Fitting a minibinder to a beta-ketoacyl synthase N-terminal domain

The chemical problem at this site is to cover a largely nonpolar helical surface and an adjoining strand edge while accommodating the charged residues around them. The target is a beta-ketoacyl synthase N-terminal domain-containing protein from Kribbella sandramycini, and the binder has 92 residues. All structures and binding effects here are computed and would need checking by experiment.

Target: MIEVHDLIVLAEGRWPEPGDDVPPGVPGFIGSAFSPLAAAAAGRCLERTPEAAGATGIVLETAGDRDSATQVAELVAAGKRVGPLWFFQSVPNSIAGWIAARWDLRGPVVCVTDGGTDEAALLIGDGDADRVLIVQVEADQAFARIVTAGDEL

Starting binder: MIYYFSFFGYTFGARLSGDKGELLEEWADKVKEKFGDELSEAEKEKVYAFLSAIPSILEEFSELMDIEEISDILSDMFDELIEENKEERERQ

The predicted pose of the binder on its target:
């Protein structure tokens, strides 16, 4: 294990950037803008990143798709049936797995509500990933950074 | 705690409490048994999204539903994944 005190940002991407409108759709994720925003920012960041060997993890820093999650929770509390695809789309890690498969990211998938940079540093320092894609998803925008370890001091 | 499992040439990890990691490992094993060693790109996307969703479902809904209810939902999601994949392969 290497203690990681600083991270180097290898690339960044966000959605929207100037000239952007609606993010491209993601097959199977049509219930809200959460997953398309995450995928668009992540893809843009990764396209700006040189290919590298090793494990890249994903850290989603987000409160989640609160509208979808609340709707599912309300139906469950009322004893109503909820289709399995609604559960699938209502949680943040579903899109992280999609991103991992599409971009060949072989590291851990983690979601936190805050402290995504600290979580990325722990993953790298523990040897669980060589690089981490940090995706911050908000209601109408997303930011992605891919980071790796800096100096050990 | 990060639980690791090997899946189609990948080592995939997810953050879970220790008492929930066994469920994720059971589902990873079921997916490996059902889908075998070779996946198309579309299959990989579906499978990885499914396995990644498990930690999120546990985090988001474990205070609203017990583990049996969550397992029933996962079984329904898995059945849908199998049906979609079966239809995709028949189109080839």
């Amino acid at each position: 294990m290497i203690e990681v005190h600083d991270l180097i940002v290898l690339a960044e991407g966000r959605w929207p950037e100037p000239g952007d409108d609606v993010p491209p759709g993601v097959p199977g994720f049509i219930g809200s803008a959460f997953s398309p925003l995450a995928a668009a920012a992540a893809g843009r960041c990764l396209e700006r990143t040189p290919e590298a060997a090793g494990a890249t993890g994903i850290v989603l820093e987000t409160a989640g798709d609160r509208d979808s999650a609340t709707q599912v929770a309300e139906l469950v509390a009322a004893g109503k049936r909820v289709g399995p695809l609604w559960f699938f789309q209502s949680v943040p890690n579903s899109i992280a797995g999609w991103i991992a498969a599409r971009w060949d990211l072989r590291g851990p998938v983690v979601c936190v509500t805050d402290g995504g940079t600290d979580e990325a540093a722990l993953l790298i320092g523990d040897g669980d990933a060589d690089r981490v894609l940090i995706v911050q998803v908000e209601a109408d925008q997303a930011f992605a950074r891919i980071v790796t370890a800096g100096d050990e001091l | 705690m990060i639980y690791y499992f090997s899946f189609f040439g990948y080592t995939f990890g997810a953050r879970l409490s220790g008492d929930k990691g066994e469920l994720l490992e059971e589902w990873a094993d079921k997916v490996k048994e059902k889908f075998g060693d070779e996946l198309s790109e579309a299959e990989k996307e579906k499978v990885y999204a499914f396995l990644s969703a498990i930690p999120s479902i546990l985090e988001e809904f474990s205070e609203l539903m017990d583990i049996e209810e969550i397992s029933d939902i996962l079984s329904d999601m898995f059945d849908e994944l199998i049906e979609e994949n079966k239809e995709e392969r028949e189109r080839q």

Each step makes replacements in the incumbent, the best binder so far, and is judged against it.

The first step combines Y4K and A53H, and the predicted effect is strongly negative. Binder Tyr4 had hydrogen-bonded to target Asp128, and Ala53, in the binder's second helix, lay against target Phe88 and Ser94. Histidine may crowd that spot, but the variant has no reliable pose to inspect.

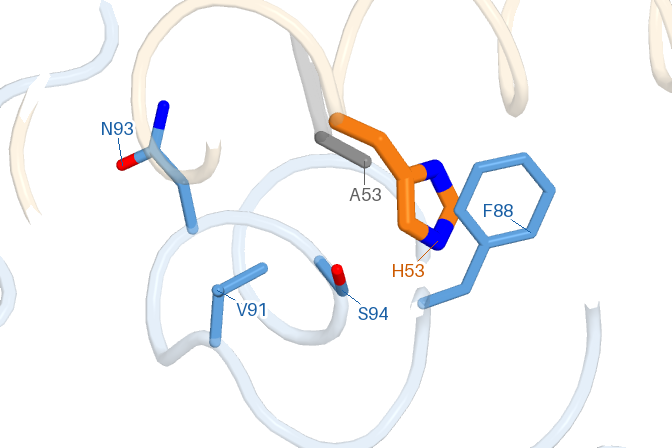
A53H beside target Phe88, Val91, Asn93 and Ser94, with the old side chain gray, the new one orange and target residues blue. Only one of the repeated predictions is pictured each time, with dashes for its possible hydrogen bonds; the text goes by what most predictions agree on, which may be fewer bonds.

With Y48R and D76H, predicted binding is weaker. The binder's Tyr48 had covered target Gly97 and Ala101, and its Asp76 met target Pro84. That small nonpolar patch seems a poor home for arginine, though the new pose is too uncertain to confirm this.

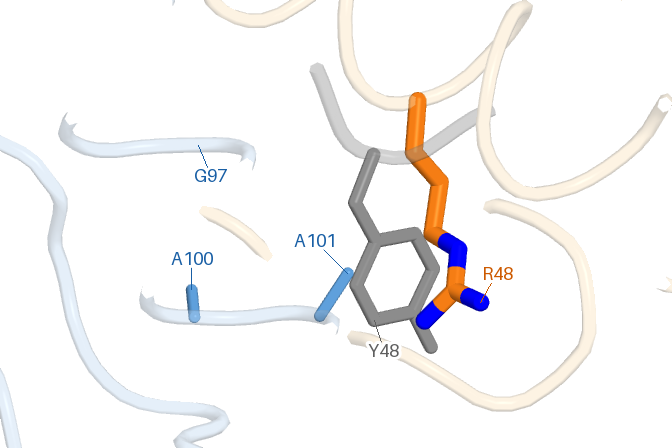
Y48R with target Gly97, Ala100 and Ala101.

Y4W, Y10F and A53Q together are far inferior by the score. Both strand tyrosines lose their hydroxyls, where they had hydrogen-bonded to target Asp128 and Asp104, and binder position 53 grows again. No dependable pose emerges, and the causes cannot be separated.

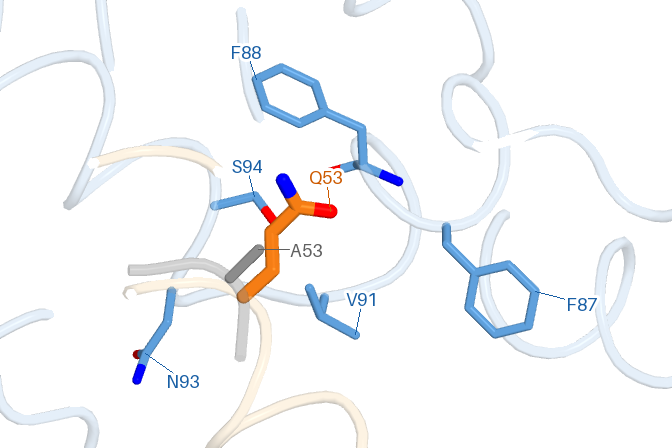
A53Q with target Phe87, Phe88, Val91, Asn93 and Ser94.

P55D with L64V leaves predicted binding about unchanged. Binder position 55 only grazes target Asn93 either way, and position 64 trades target Ala73 for Val76, one nonpolar neighbor for another. The starting design remains the incumbent.

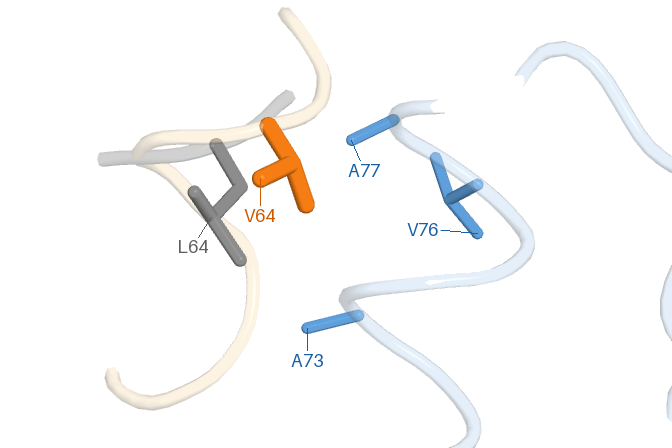
L64V with target Ala73, Val76 and Ala77.

For F61Y with I73V, the predicted effect is strongly positive, and both are kept. Binder Tyr61 retains the ring's packing on target Val72 and Phe87, gives up Ala73 and Val91, and gains a hydrogen bond to target Ser90. Val73, in the binder's third helix, still meets target Phe87. Satisfying a polar group amid nonpolar packing plausibly helps, although the two replacements are not tested apart.

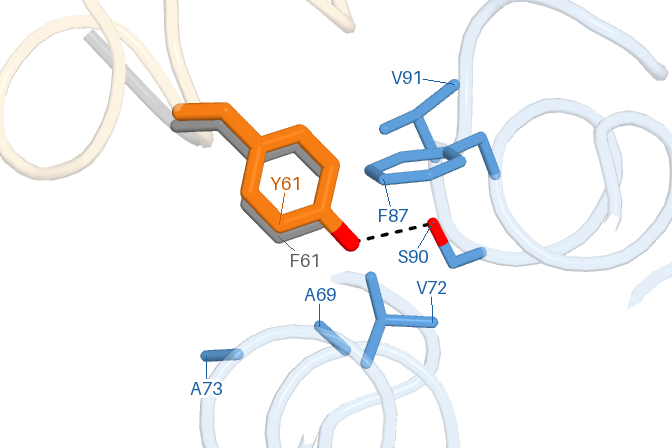
F61Y with target Ala69, Val72, Ala73, Phe87, Ser90 and Val91.

A14V and K44E make no appreciable difference to the score. These binder positions merely brush target Val109 and Ala101, respectively, before and after, which may explain why even a charge reversal passes unnoticed.

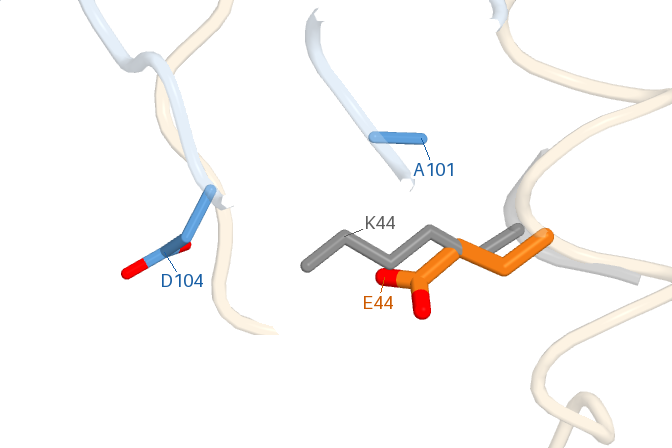
K44E with target Ala101 and Asp104.

Predicted binding is stronger with G13L and M77L, giving a new incumbent. On the binder's second strand, Gly13 offered only a backbone hydrogen bond to target Val109, whereas leucine packs against target Pro108 and Val110. Binder Leu77 adds target Leu85 to the Pro84 and Phe88 that methionine reached. Both probably bury more nonpolar surface.

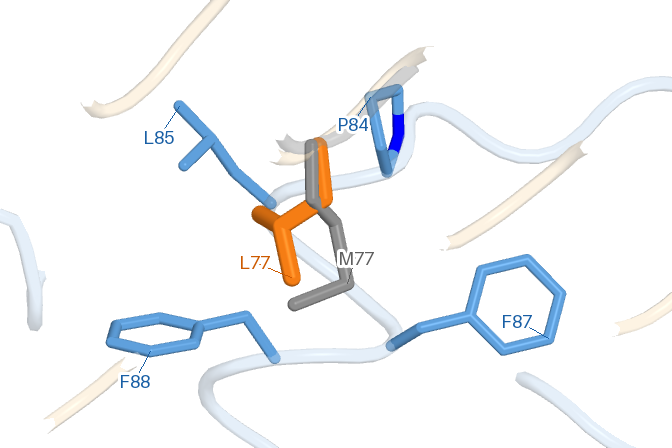
M77L with target Pro84, Leu85, Phe87 and Phe88.

Y61D with L77I is far inferior by the score and yields no trustworthy pose. Aspartate puts a charge where the binder's ring covered target Val72, Ala73 and Phe87, which is likely costly. Isoleucine's branching may also fit less well against target Pro84, Leu85 and Phe88.

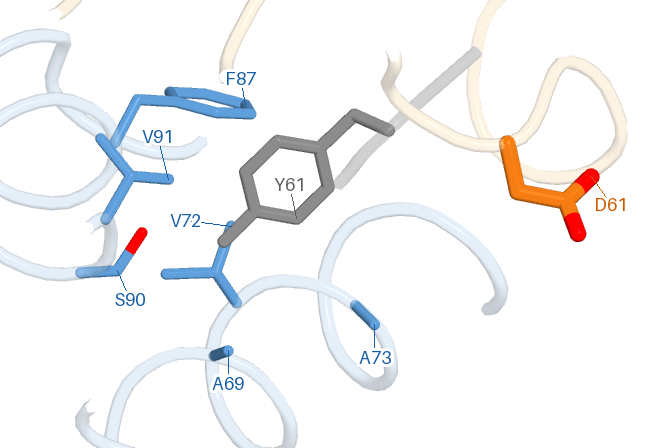
Y61D, with the variant laid onto the earlier design's pose, near target Val72, Ala73, Phe87 and Ser90.

The predicted effect of L13N and E60N is negative. Binder Asn13 keeps target Pro108 but loses Val110. Binder Asn60 still touches target Val91, but forfeits glutamate's salt bridge to Arg66 and its packing on Ala69. Either loss could account for the decline.

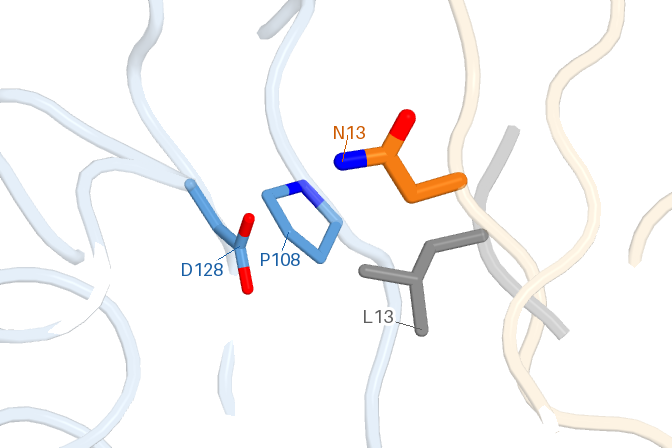
L13N, with the old binder laid onto the new pose, near target Pro108 and Asp128.

E41Q, Y48I and S56G, all in the binder's second helix, are far superior by the score and carry forward. Gln41 hydrogen-bonds to the backbone of target Ala101, where glutamate had no lasting contact; an amide can donate a hydrogen bond, as a carboxylate cannot. Ile48 covers target Gly97 and Ala101, while tyrosine in the incumbent reached only Ala101. Gly56 gives up serine's hydrogen bond to the target's Asn93 backbone and most of its packing, and binder Ser52 also loses hold of Asn93. The gain belongs to the set, despite these losses.

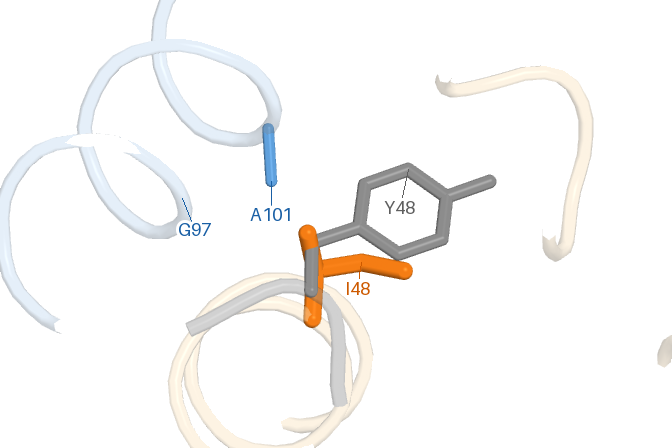
Y48I with target Gly97 and Ala101.

With F8V, K44V and E45A, predicted binding is weaker. Binder position 8 keeps its backbone hydrogen bond to target Arg106, and Val44 removes a positive charge near that arginine. However, binder Ala45 scarcely reaches the surface that glutamate covered on target Trp98, Ala101 and Arg102, and binder Leu13 loses its packing. These losses seem to outweigh any relief of repulsion.

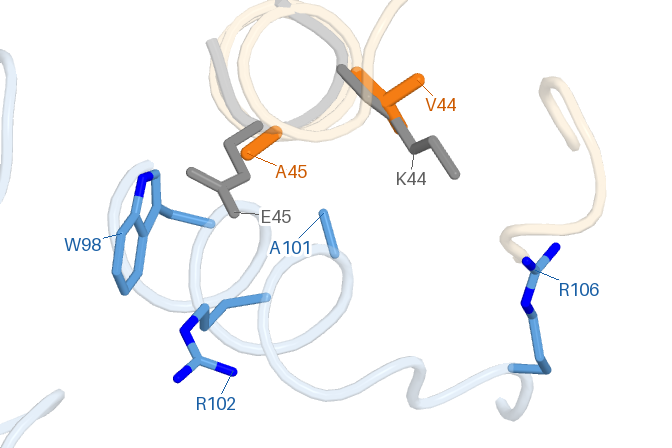
E45A and K44V with target Trp98, Ala101, Arg102 and Arg106.

The predicted effect of T11I with D76E is neutral. Binder position 11 keeps its packing on target Pro108 and its backbone pairing with Val109. Binder Glu76 gains a salt bridge to target Arg81, perhaps too exposed to water to add much.

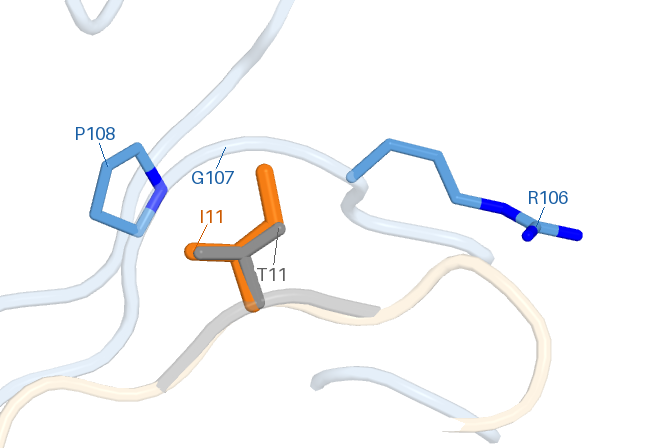
T11I with target Arg106, Gly107 and Pro108.

K46R and A53G score about level with the incumbent. Binder position 46 lets go of target Pro27, and Gly53 loses the methyl group that rested on target Phe88 and Ser94. Neither contact appears essential.

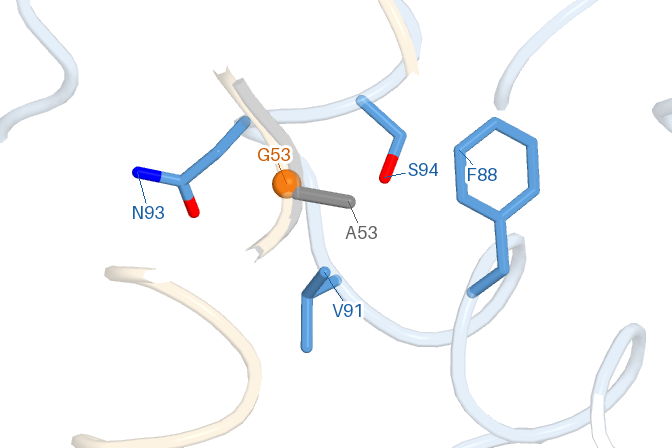
A53G with target Phe88, Val91, Asn93 and Ser94.

A53K with D76N makes predicted binding much weaker. Binder Lys53 still meets target Phe88 and Ser94, but the binder's Ala49 and Ile57 lose target Phe88 and Phe87, respectively, and Asn76 hardly reaches target Pro84. A long charged side chain may disturb the seating of the helix. Every enlargement at binder position 53 has accompanied a large drop, though always alongside other replacements.

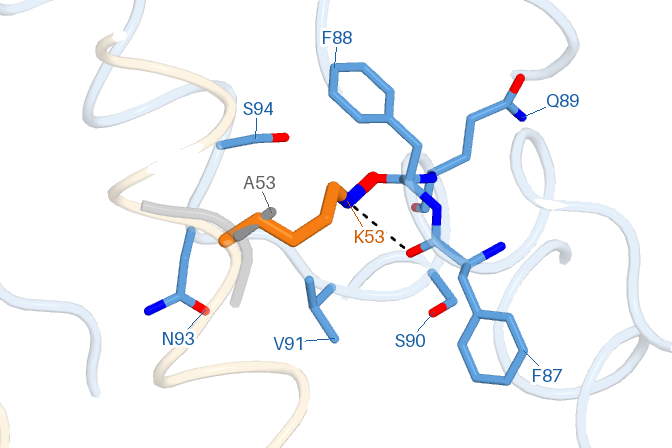
A53K with target Phe87, Phe88, Ser90, Val91, Asn93 and Ser94.

For Y10H and Y61R, the predicted effect is strongly negative. Binder His10 loses tyrosine's hydrogen bonds to target Asp104 and Arg106 and some packing, gaining one bond to the target's Leu105 backbone. Binder Arg61 still bonds to target Ser90 but leaves Val72, and binder Glu60 loses its salt bridge. The Ser90 bond alone apparently cannot compensate.

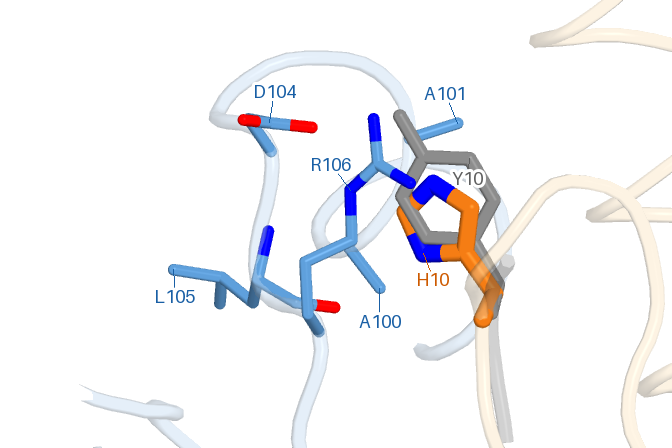
Y10H with target Ala100, Ala101, Asp104, Leu105 and Arg106.

S52G with D76E leaves predicted binding essentially as it was. Binder Ser52 had only skimmed target Asn93 and Gly97, so there is little to lose. The bridge from binder Glu76 to target Arg81 reappears, again without evident benefit.

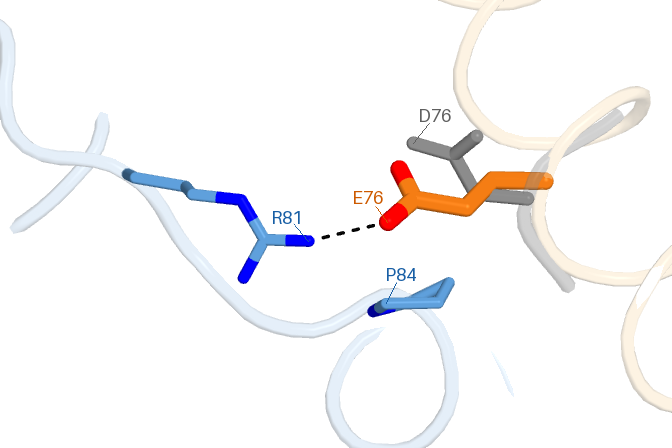
D76E with target Arg81 and Pro84.

T11L, G56F and V73R are far inferior by the score. Binder Leu11 preserves threonine's contacts, Phe56 packs against target Val91 and Asn93, and Arg73 brings a charge to target Phe87. Meanwhile binder Glu60 loses target Arg66 and Ala69, and binder Leu77 loses target Leu85, suggesting that the added bulk shifts the helices.

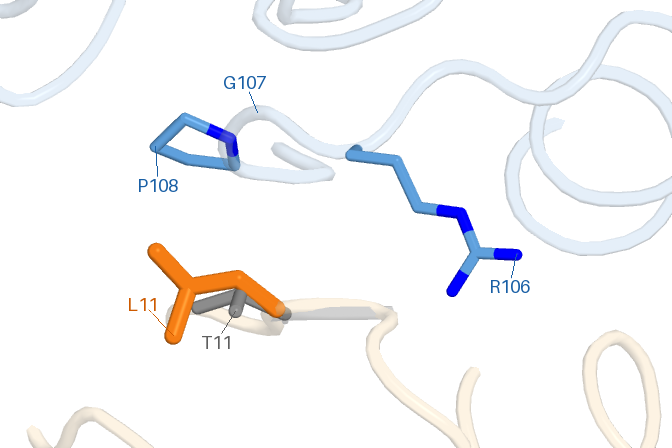
T11L with target Arg106, Gly107 and Pro108.

The best design is the incumbent from the tenth step, carrying G13L, E41Q, Y48I, S56G, F61Y, I73V and M77L. Its predicted binding is much stronger than the start's, and its interface is modelled with confidence.

Final binder: MIYYFSFFGYTFLARLSGDKGELLEEWADKVKEKFGDELSQAEKEKVIAFLSAIPGILEEYSELMDIEEISDVLSDLFDELIEENKEERERQ

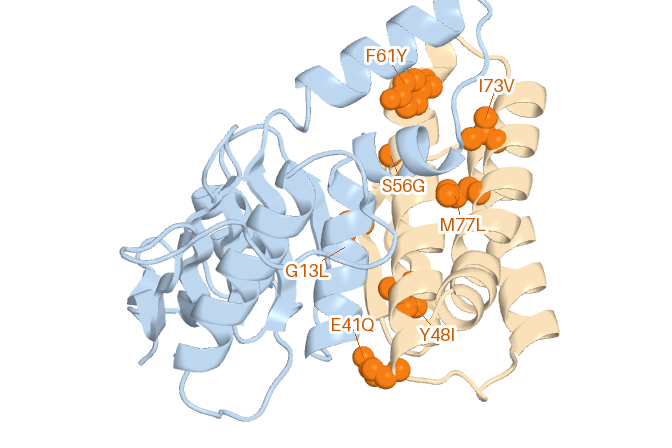
The final complex, with the target pale blue, the binder pale orange and side chains that differ from the start as orange spheres.

The predictions favor a binder that grips both the strand edge and the helical surface, though grouped replacements leave individual contributions uncertain. At the edge, they favor backbone pairing from binder positions 11 and 13 to target Val109, leucine at 13 over target Pro108 and Val110, and tyrosines at 4 and 10 facing target Asp128 and Asp104.

On the helical surface, they favor binder Tyr61 packing on target Val72 and Phe87 while bonding to Ser90, with aliphatic residues at binder positions 48, 57, 73 and 77. Around these, binder Gln41 bonds to the target's Ala101 backbone, Glu45 lies along target Trp98 and Arg102, and Glu60 pairs with target Arg66. The modelled results argue for keeping binder positions 53 and 56 small, and against placing charges at 48, 53, 61 or 73 or shortening the glutamates at 45 and 60.